# Side-chain choices for a minibinder against a PVC group nucleotidyltransferase

The binder covered a mostly helical surface of a nucleotidyltransferase from the PVC group, where leucine, phenylalanine and methionine side chains lay among charged and polar neighbours. All structures and binding effects described here were computed, and only experiments could confirm them.

Target sequence: MKYETYGEYDPRAVAQTHPAFLTVWSALGSYHDDLVLLGGLVPHYICKHPTGDAALPHPATLDVDFGVALGATAGQYGTLSSDLRAQGFRPSEKQRGRFEKACGGFTLYVDFLVEDGDSPRGTRMVDDVSASVMPGVVRALATARQIPIEGADLFGARQKMTARVCDAGAFLVLKLRAFLHRQQGKDVFDLLYTLLHYDGGTQAAVESFARESKAKNPAFADARTALEELFGDESGPAPIKAAHFVFGAPRTSDTDDIRLRRLQVQQDTQFAGRMLLQAIES

Starting binder, 70 residues: DKVEELRKKYLEKIKELLKEIKKEGVSDESIKKAREKYGIGYDSVDFLALGYFQIFKMEDEDDFIKKYFK

Folding the sequences together gives this model.
């Protein structure tokens, strides 16, 4: 579940995101070469996280989104569904292709996304799961980072593995496309967070984004449209949604300091959009 | 009005911050010091410094403000 404001994210659920990812990644070991972590957990693994009281920890729900290769298979040794079910996941009754597991007061969700030729949307069976069609997944798979991960999973078992995680360029393209279609403030927050905190530095994240334009990522046209139409004015949709995510809706009781900080987030959002557009104009 | 007055104060702070970083030399330490000194929020100093010095490579603070902040 995505929330409208930062304050709605439960710190206890956020603390479980790494254990949850270890659990799911371990369960899908036969598929590691065919999977890439997408979505809201990506910044947890590709960013340097700030510390201290002023730092805003990256918020997430327990939603694990995977890009999956169209031909993914474990042959005769299992299926995506059977491997998840072996770990206590069940198909969702509310959303086709989603798997879910109750975890000590929280629900963990697993979703699959696939690029299917030129198709802009729909669903496609991959192995034995229904994946949502999303342009840009092939580039996310191709540019995936190999990231060492370790720790205690949700069952207390110690894991030490190598994850495949979406890199900054493909991530930014997919987030911009998502924002174009759904205009959620968290999509903009994740974009700003990643640009600011990418472990290779902001310039490297911007250059990674520019490489997706040159590689003709099929989601790139939508990403460019989002930047041009939704980020270009500090009072436009992306800046407003980002400020609303951080501070909630404006209130008559807001101090002058809070009003200034809203303007700062709005200007930062507009400025981030200009940085990304500038990088693809040369 | 009140919002426009706050915005003008903010943009003047940004210009002074960029001048100070330029004088001290662009580094993680000088950016951190400027963030603390000018009290600009969690995100603005890092984006502005990186955009100004590394991405756009500008030399004039007034031109930067005019080009990117109307």
């Amino acid at each position: 579940m995505k929330y409208e404001t930062y304050g709605e994210y439960d710190p206890r659920a956020v603390a479980q995101t790494h254990p949850a990812f270890l659990t799911v990644w371990s369960a899908l070991g036969s598929y590691h070469d065919d999977l890439v972590l997408l979505g809201g957990l990506v910044p947890h693994y590709i960013c340097k996280h700030p510390t201290g009281d002023a730092a805003l920890p990256h918020p997430a729900t327990l939603d694990v989104d995977f890009g999956v290769a169209l031909g993914a298979t474990a042959g005769q040794y299992g299926t995506l569904s059977s491997d998840l079910r072996a770990q206590g996941f069940r198909p969702s009754e509310k959303q086709r292709g989603r798997f879910e597991k109750a975890c000590g007061g929280f629900t963990l969700y697993v979703d699959f996304l696939v690029e299917d030729g030129d198709s802009p949307r729909g669903t496609r069976m991959v192995d034995d799961v229904s994946a949502s069609v999303m342009p840009g997944v092939v580039r996310a798979l191709a540019t995936a980072r190999q990231i060492p991960i370790e720790g205690a999973d949700l069952f207390g078992a110690r894991q030490k593995m190598t994850a495949r995680v979406c890199d900054a360029g493909a991530f930014l393209v997919l987030k911009l496309r998502a924002f174009l279609h759904r205009q959620q403030g968290k999509d903009v927050f994740d974009l700003l967070y990643t640009l600011l905190h990418y472990d290779g530095g902001t310039q490297a994240a911007v250059e990674s984004f520019a490489r997706e334009s040159k590689a003709k990522n099929p989601a790139f046209a939508d990403a460019r449209t989002a930047l041009e139409e939704l980020f270009g004015d500090e009072s436009g949709p992306a800046p407003i949604k980002a400020a609303h995510f951080v501070f909630g809706a404006p209130r008559t009781s807001d101090t002058d300091d809070i009003r200034l900080r809203r303007l700062q987030v709005q200007q930062d959002t507009q400025f981030a959009g200009r940085m990304l557009l500038q990088a693809i104009e040369s | 009005d009140k919002v426009e007055e706050l915005r003008k104060k903010y943009l003047e702070k940004i210009k002074e911050l960029l001048k100070e970083i330029k004088k001290e030399g662009v580094s993680d330490e000088s950016i951190k010091k400027a963030r603390e000194k000018y009290g600009i929020g969690y995100d603005s100093v890092d984006f502005l410094a990186l955009g100004y010095f590394q991405i756009f490579k500008m030399e004039d603070e007034d031109d930067f403000i005019k080009k990117y902040f109307k």

## Helix 4 beside the target's Arg274

The first variant carried K67L, at a binder lysine whose backbone hydrogen-bonded to the target's Arg274. Predicted affinity was essentially unchanged, so the starting sequence remained the working design. Leu67 kept that bond and also rested against Arg274, while the binder's Tyr68 and Phe69 each lost a contact, so gains and losses may have cancelled.

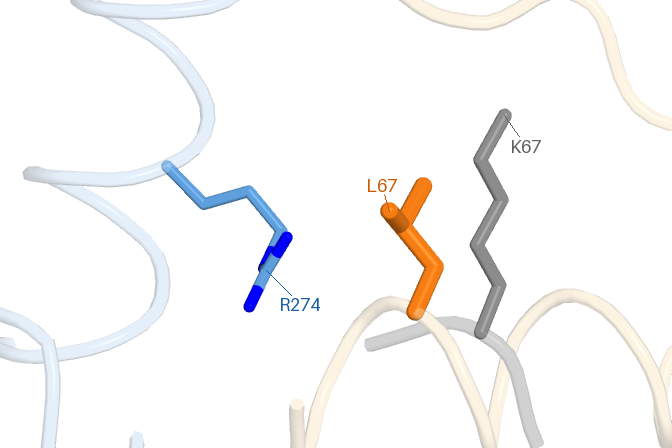
K67L beside the target's Arg274, with the old side chain gray, the new one orange and the target blue. Throughout, dashed lines are the polar contacts of just the one model drawn; the discussion ignores those that don't recur across predictions.

## Helix 3 and the centre of the site

In S44K+L50Y, the outgoing serine had hydrogen-bonded to the target's Asp268, and the leucine had touched its Thr202. The pair was predicted to boost binding and became the working design. Lys44 formed a salt bridge with Asp268, while Tyr50 spanned the target's Thr202 and Gln203. Both charge pairing and the ring's broader coverage plausibly helped, though this comparison could not separate them.

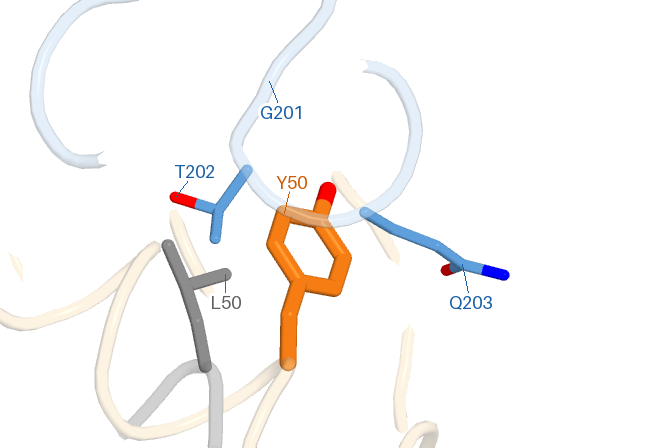
L50Y with the target's Gly201, Thr202 and Gln203.

I55F replaced a binder isoleucine that lay against the target's Gln278. It ranked lower and was set aside. The phenylalanine reached the target's Val206 and Ala279 as well as Gln278, so the contacts alone did not explain the drop. A rigid ring may have fitted this spot awkwardly despite touching more of it.

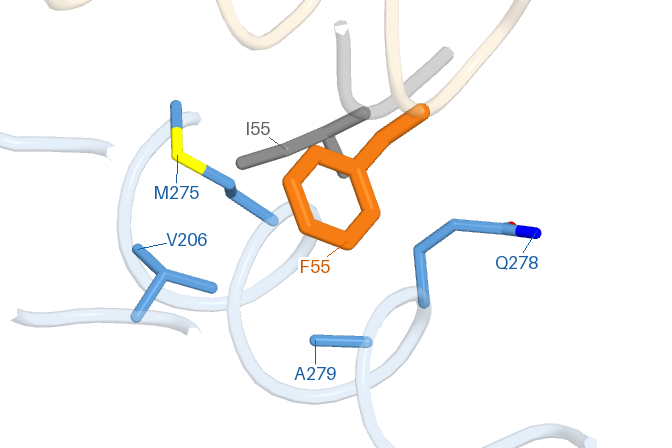
I55F among the target's Val206, Met275, Gln278 and Ala279.

D46Y+G51A changed an aspartate salt-bridged to the target's Lys48 and a glycine that grazed its Phe271 and Met275. Predicted affinity fell sharply, and the variant could not be placed reliably on the target. Losing the charge pair or crowding the space over the binder's Gly51 could have been responsible.

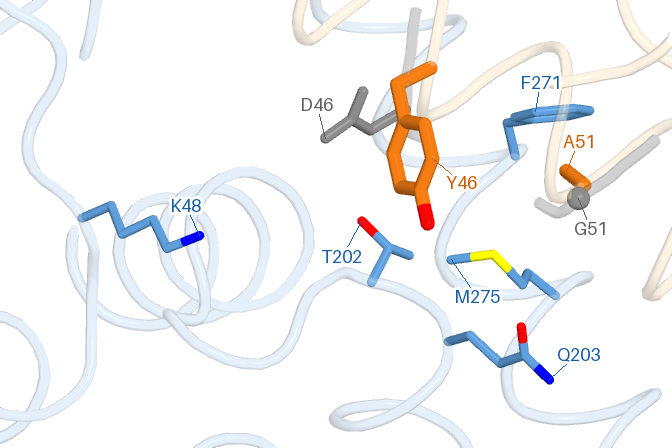
D46Y+G51A with the target's Lys48, Thr202, Gln203, Phe271 and Met275.

F47Q+G51K altered the same glycine together with the binder's Phe47, which nestled among the target's Leu196, Asp268, Phe271, Ala272 and Met275. This variant ranked far lower, with no dependable binding geometry. Both mutations put polar groups at a largely greasy patch, where shedding their water was probably costly.

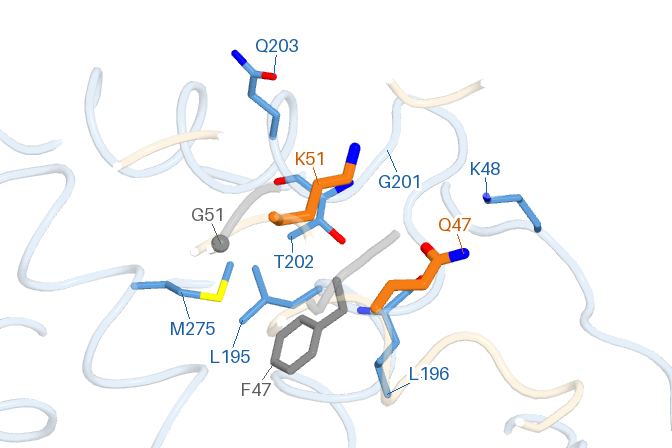
F47Q+G51K laid onto the earlier design's pose, near target residues including Leu195, Leu196 and Met275.

## Aromatic residues around the centre

On helix 4, Y68Q removed a ring that leaned on the target's Phe271 and Arg274. The mutation was predicted to diminish binding greatly, and the resulting pose was uncertain. Glutamine can hydrogen-bond but lacks a broad aromatic face, which suggested that the ring's packing mattered.

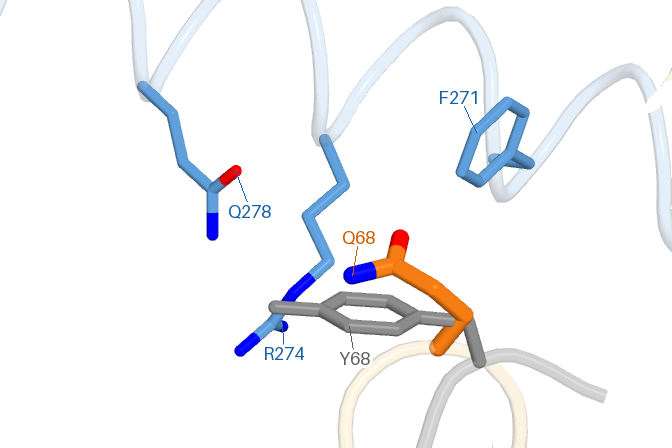
Y68Q near the target's Phe271, Arg274 and Gln278.

Y50L restored the starting leucine in place of the tyrosine covering the target's Thr202 and Gln203. Predicted affinity dropped steeply, and no trustworthy pose emerged. This single change supported a role for Tyr50 alongside the binder's Lys44, probably through its larger surface. The contacts did not explain the size of the drop, since the starting design had docked with leucine there.

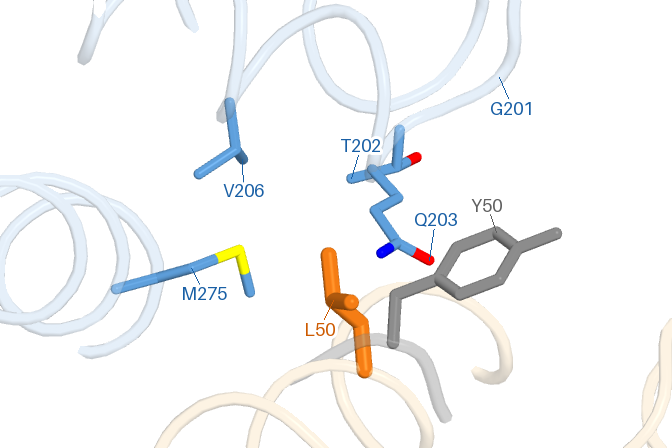
Y50L beside target residues including Thr202, Gln203 and Val206.

K44R+F56I exchanged the lysine paired with the target's Asp268 and a loop phenylalanine lying across its Phe271, Arg274, Met275 and Gln278. The variant ranked lower than the working design. Arg44 preserved the salt bridge, whereas Ile56 reached only Gln278. Reduced packing was the likelier cause, although an effect of arginine could not be excluded.

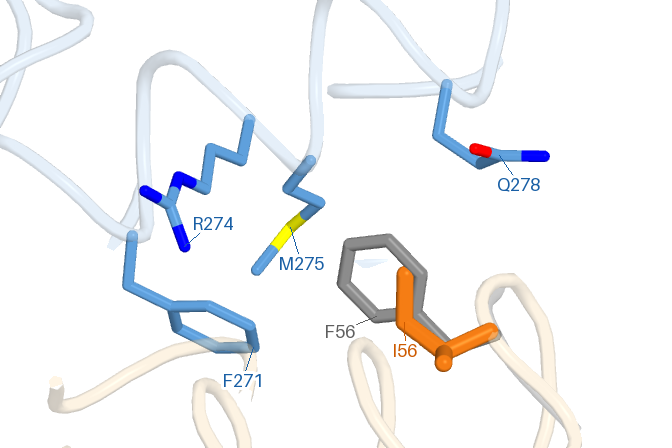
F56I with the target's Phe271, Arg274, Met275 and Gln278.

I55V+Y68D shortened the isoleucine next to the target's Gln278 and replaced the tyrosine on its Phe271 and Arg274. Predicted affinity fell. Val55 still touched the target's Met275 and Gln278, but Asp68 found no lasting partner. The binder's Phe64 also left the target's Phe271, which the binder's Tyr52 now touched. In light of Y68Q, the missing ring was the more probable cause.

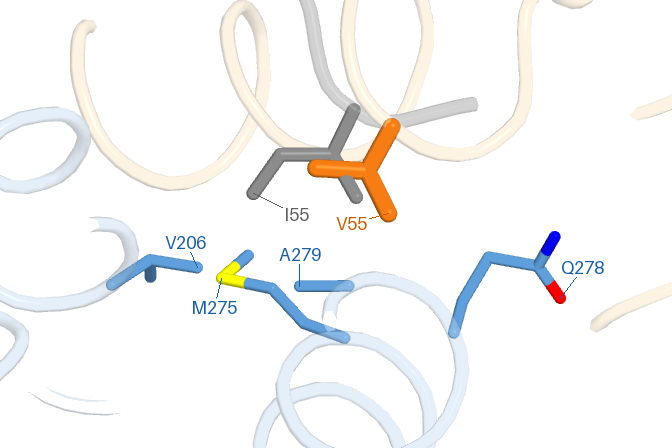
I55V among the target's Val206, Met275, Gln278 and Ala279.

## Around the target's Gln267 and Asp268

G41I+K44S changed a loop glycine with no stable target contact and the lysine that bridged to the target's Asp268. Together they were predicted to diminish binding severely, leaving the binder without a reliable placement. The lost salt bridge may have contributed, but the starting design had managed with Ser44, so strain from a branched residue in the loop was also plausible.

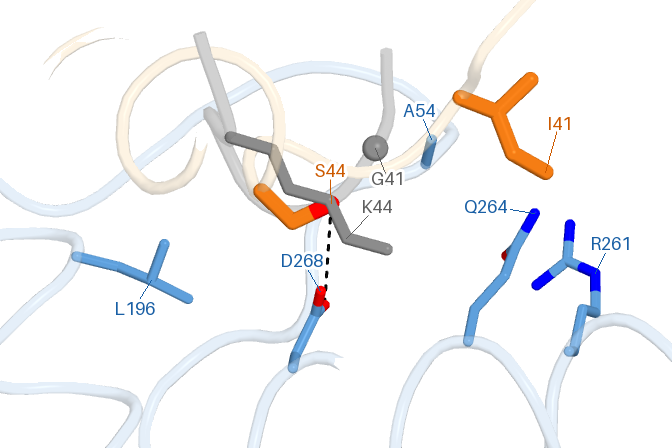
G41I+K44S with target residues including Leu196, Gln264 and Asp268.

K67L+F69S combined two helix 4 mutations. The binder's Lys67 had made a backbone hydrogen bond to the target's Arg274, while Phe69 had met the target's Gln267 through both packing and a backbone hydrogen bond. Predicted affinity rose substantially, and both mutations joined the working design.

Leu67 now lay against the target's Phe271 and Arg274, with a backbone bond to its Gln270. Ser69 hydrogen-bonded to Gln267, and the binder's Tyr68 traded Arg274 for packing on Gln267 and a hydrogen bond to the target's Asp268. Because K67L alone had been neutral in the starting design, the smaller residue at 69 may have let the helix settle more favorably, though F69S was never tested alone.

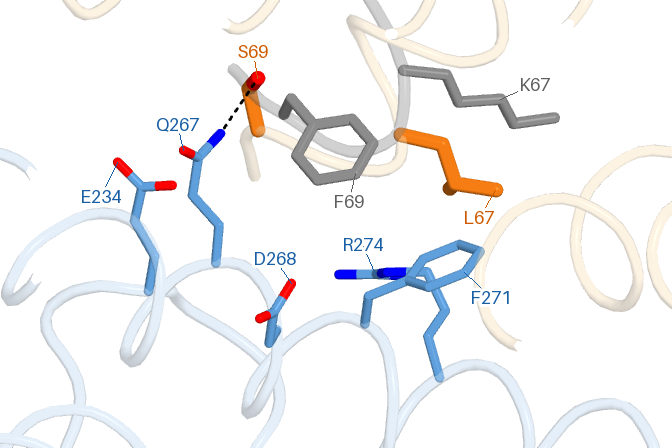
K67L+F69S near target residues including Gln267, Asp268, Phe271 and Arg274.

## The start of helix 3 and the face of helix 4

D43G removed a binder aspartate that formed a salt bridge with the target's Lys48, hydrogen-bonded to its His197 and touched its Leu196. The ranking hardly moved, and Asp43 was retained. Glycine only brushed Leu196, so those polar bonds may have been worth little more than the bonds to water they replaced.

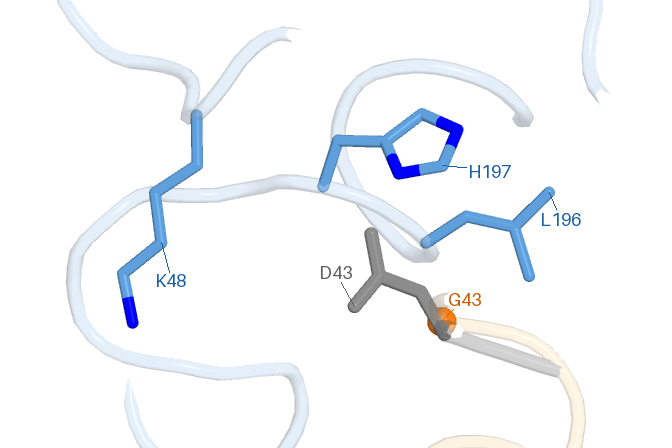
D43G with the target's Lys48, Leu196 and His197.

F64I+Y68E replaced two binder rings resting on the target's Phe271, with the tyrosine also engaging its Gln267, Asp268 and Gln270. This pair ranked far lower. Ile64 made no persistent contact, Glu68 only hydrogen-bonded to Gln267, and the binder's Leu67 and Ser69 lost their hydrogen bonds to the target. Removing both rings probably loosened helix 4, and an acid near Asp268 may have added repulsion.

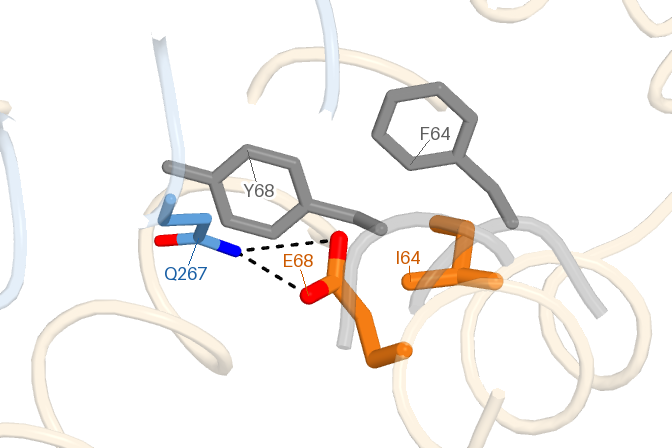
F64I+Y68E beside the target's Gln267, with the old binder laid onto the new pose.

## Helix 2 and the rim of the site

R35S changed an arginine on the binder's helix 2 that had no consistent contact with the target. It was predicted to boost binding and was carried into the working design. Ser35 made no steady contact either, and the binder's Lys70 stopped packing against the target's Arg274. The contacts did not explain the gain, which may have been indirect.

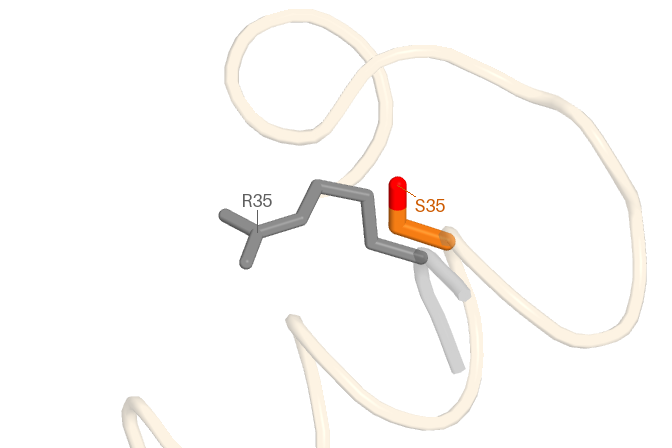
R35S, with no target residue close enough to be drawn.

D43G+D46E removed the aspartate engaging the target's Lys48, Leu196 and His197, and lengthened another that skimmed its Gly201 and Thr202. Predicted affinity stayed about level, leaving the working design unchanged. Gly43 made only glancing contacts, while Glu46 took over the Lys48 salt bridge and rested on Gly201. Either binder position seemed able to supply that charge partner.

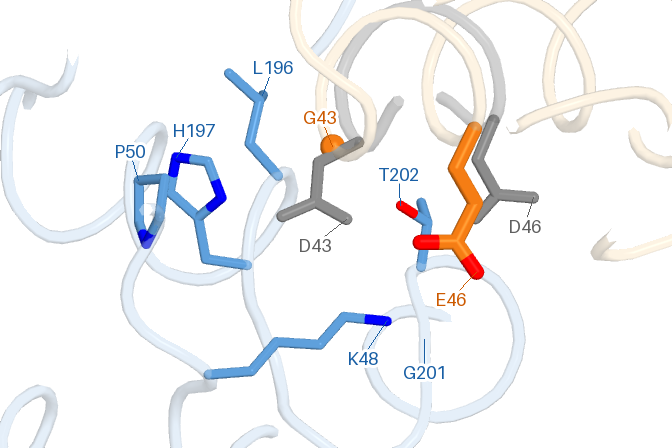
D43G+D46E with target residues including Lys48, His197, Gly201 and Thr202.

## The interface as a whole

The best design overall carried R35S+S44K+L50Y+K67L+F69S and ranked far higher than the start, with a confidently predicted interface.

Final sequence: DKVEELRKKYLEKIKELLKEIKKEGVSDESIKKASEKYGIGYDKVDFLAYGYFQIFKMEDEDDFIKLYSK

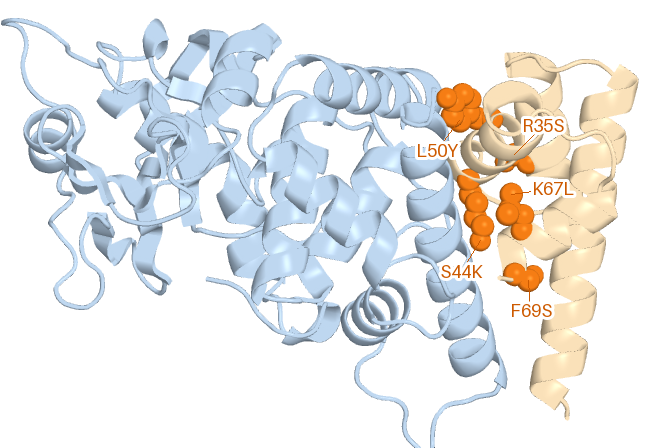
The final complex, with the target pale blue, the binder pale orange and side chains that differ from the start as orange spheres.

The predictions favored a binder that surrounded the target's Phe271 and Met275 with aromatic side chains: Phe47 at the centre, with Tyr50, Phe56, Phe64 and Tyr68 around it. Single mutations supported the two tyrosines, while evidence for the phenylalanines came from paired changes. The preferred binder also had isoleucine at 55, a lysine at 44 facing the target's Asp268, leucine at 67 together with a small polar serine at 69, and serine at 35 away from the interface.

The binder's Asp43 was dispensable despite its many contacts. The predictions argued against a phenylalanine at binder position 55 and against swapping the central rings for smaller or polar groups. They also favored leaving the binder's Gly41 and Gly51 alone, although those were only changed alongside other mutations.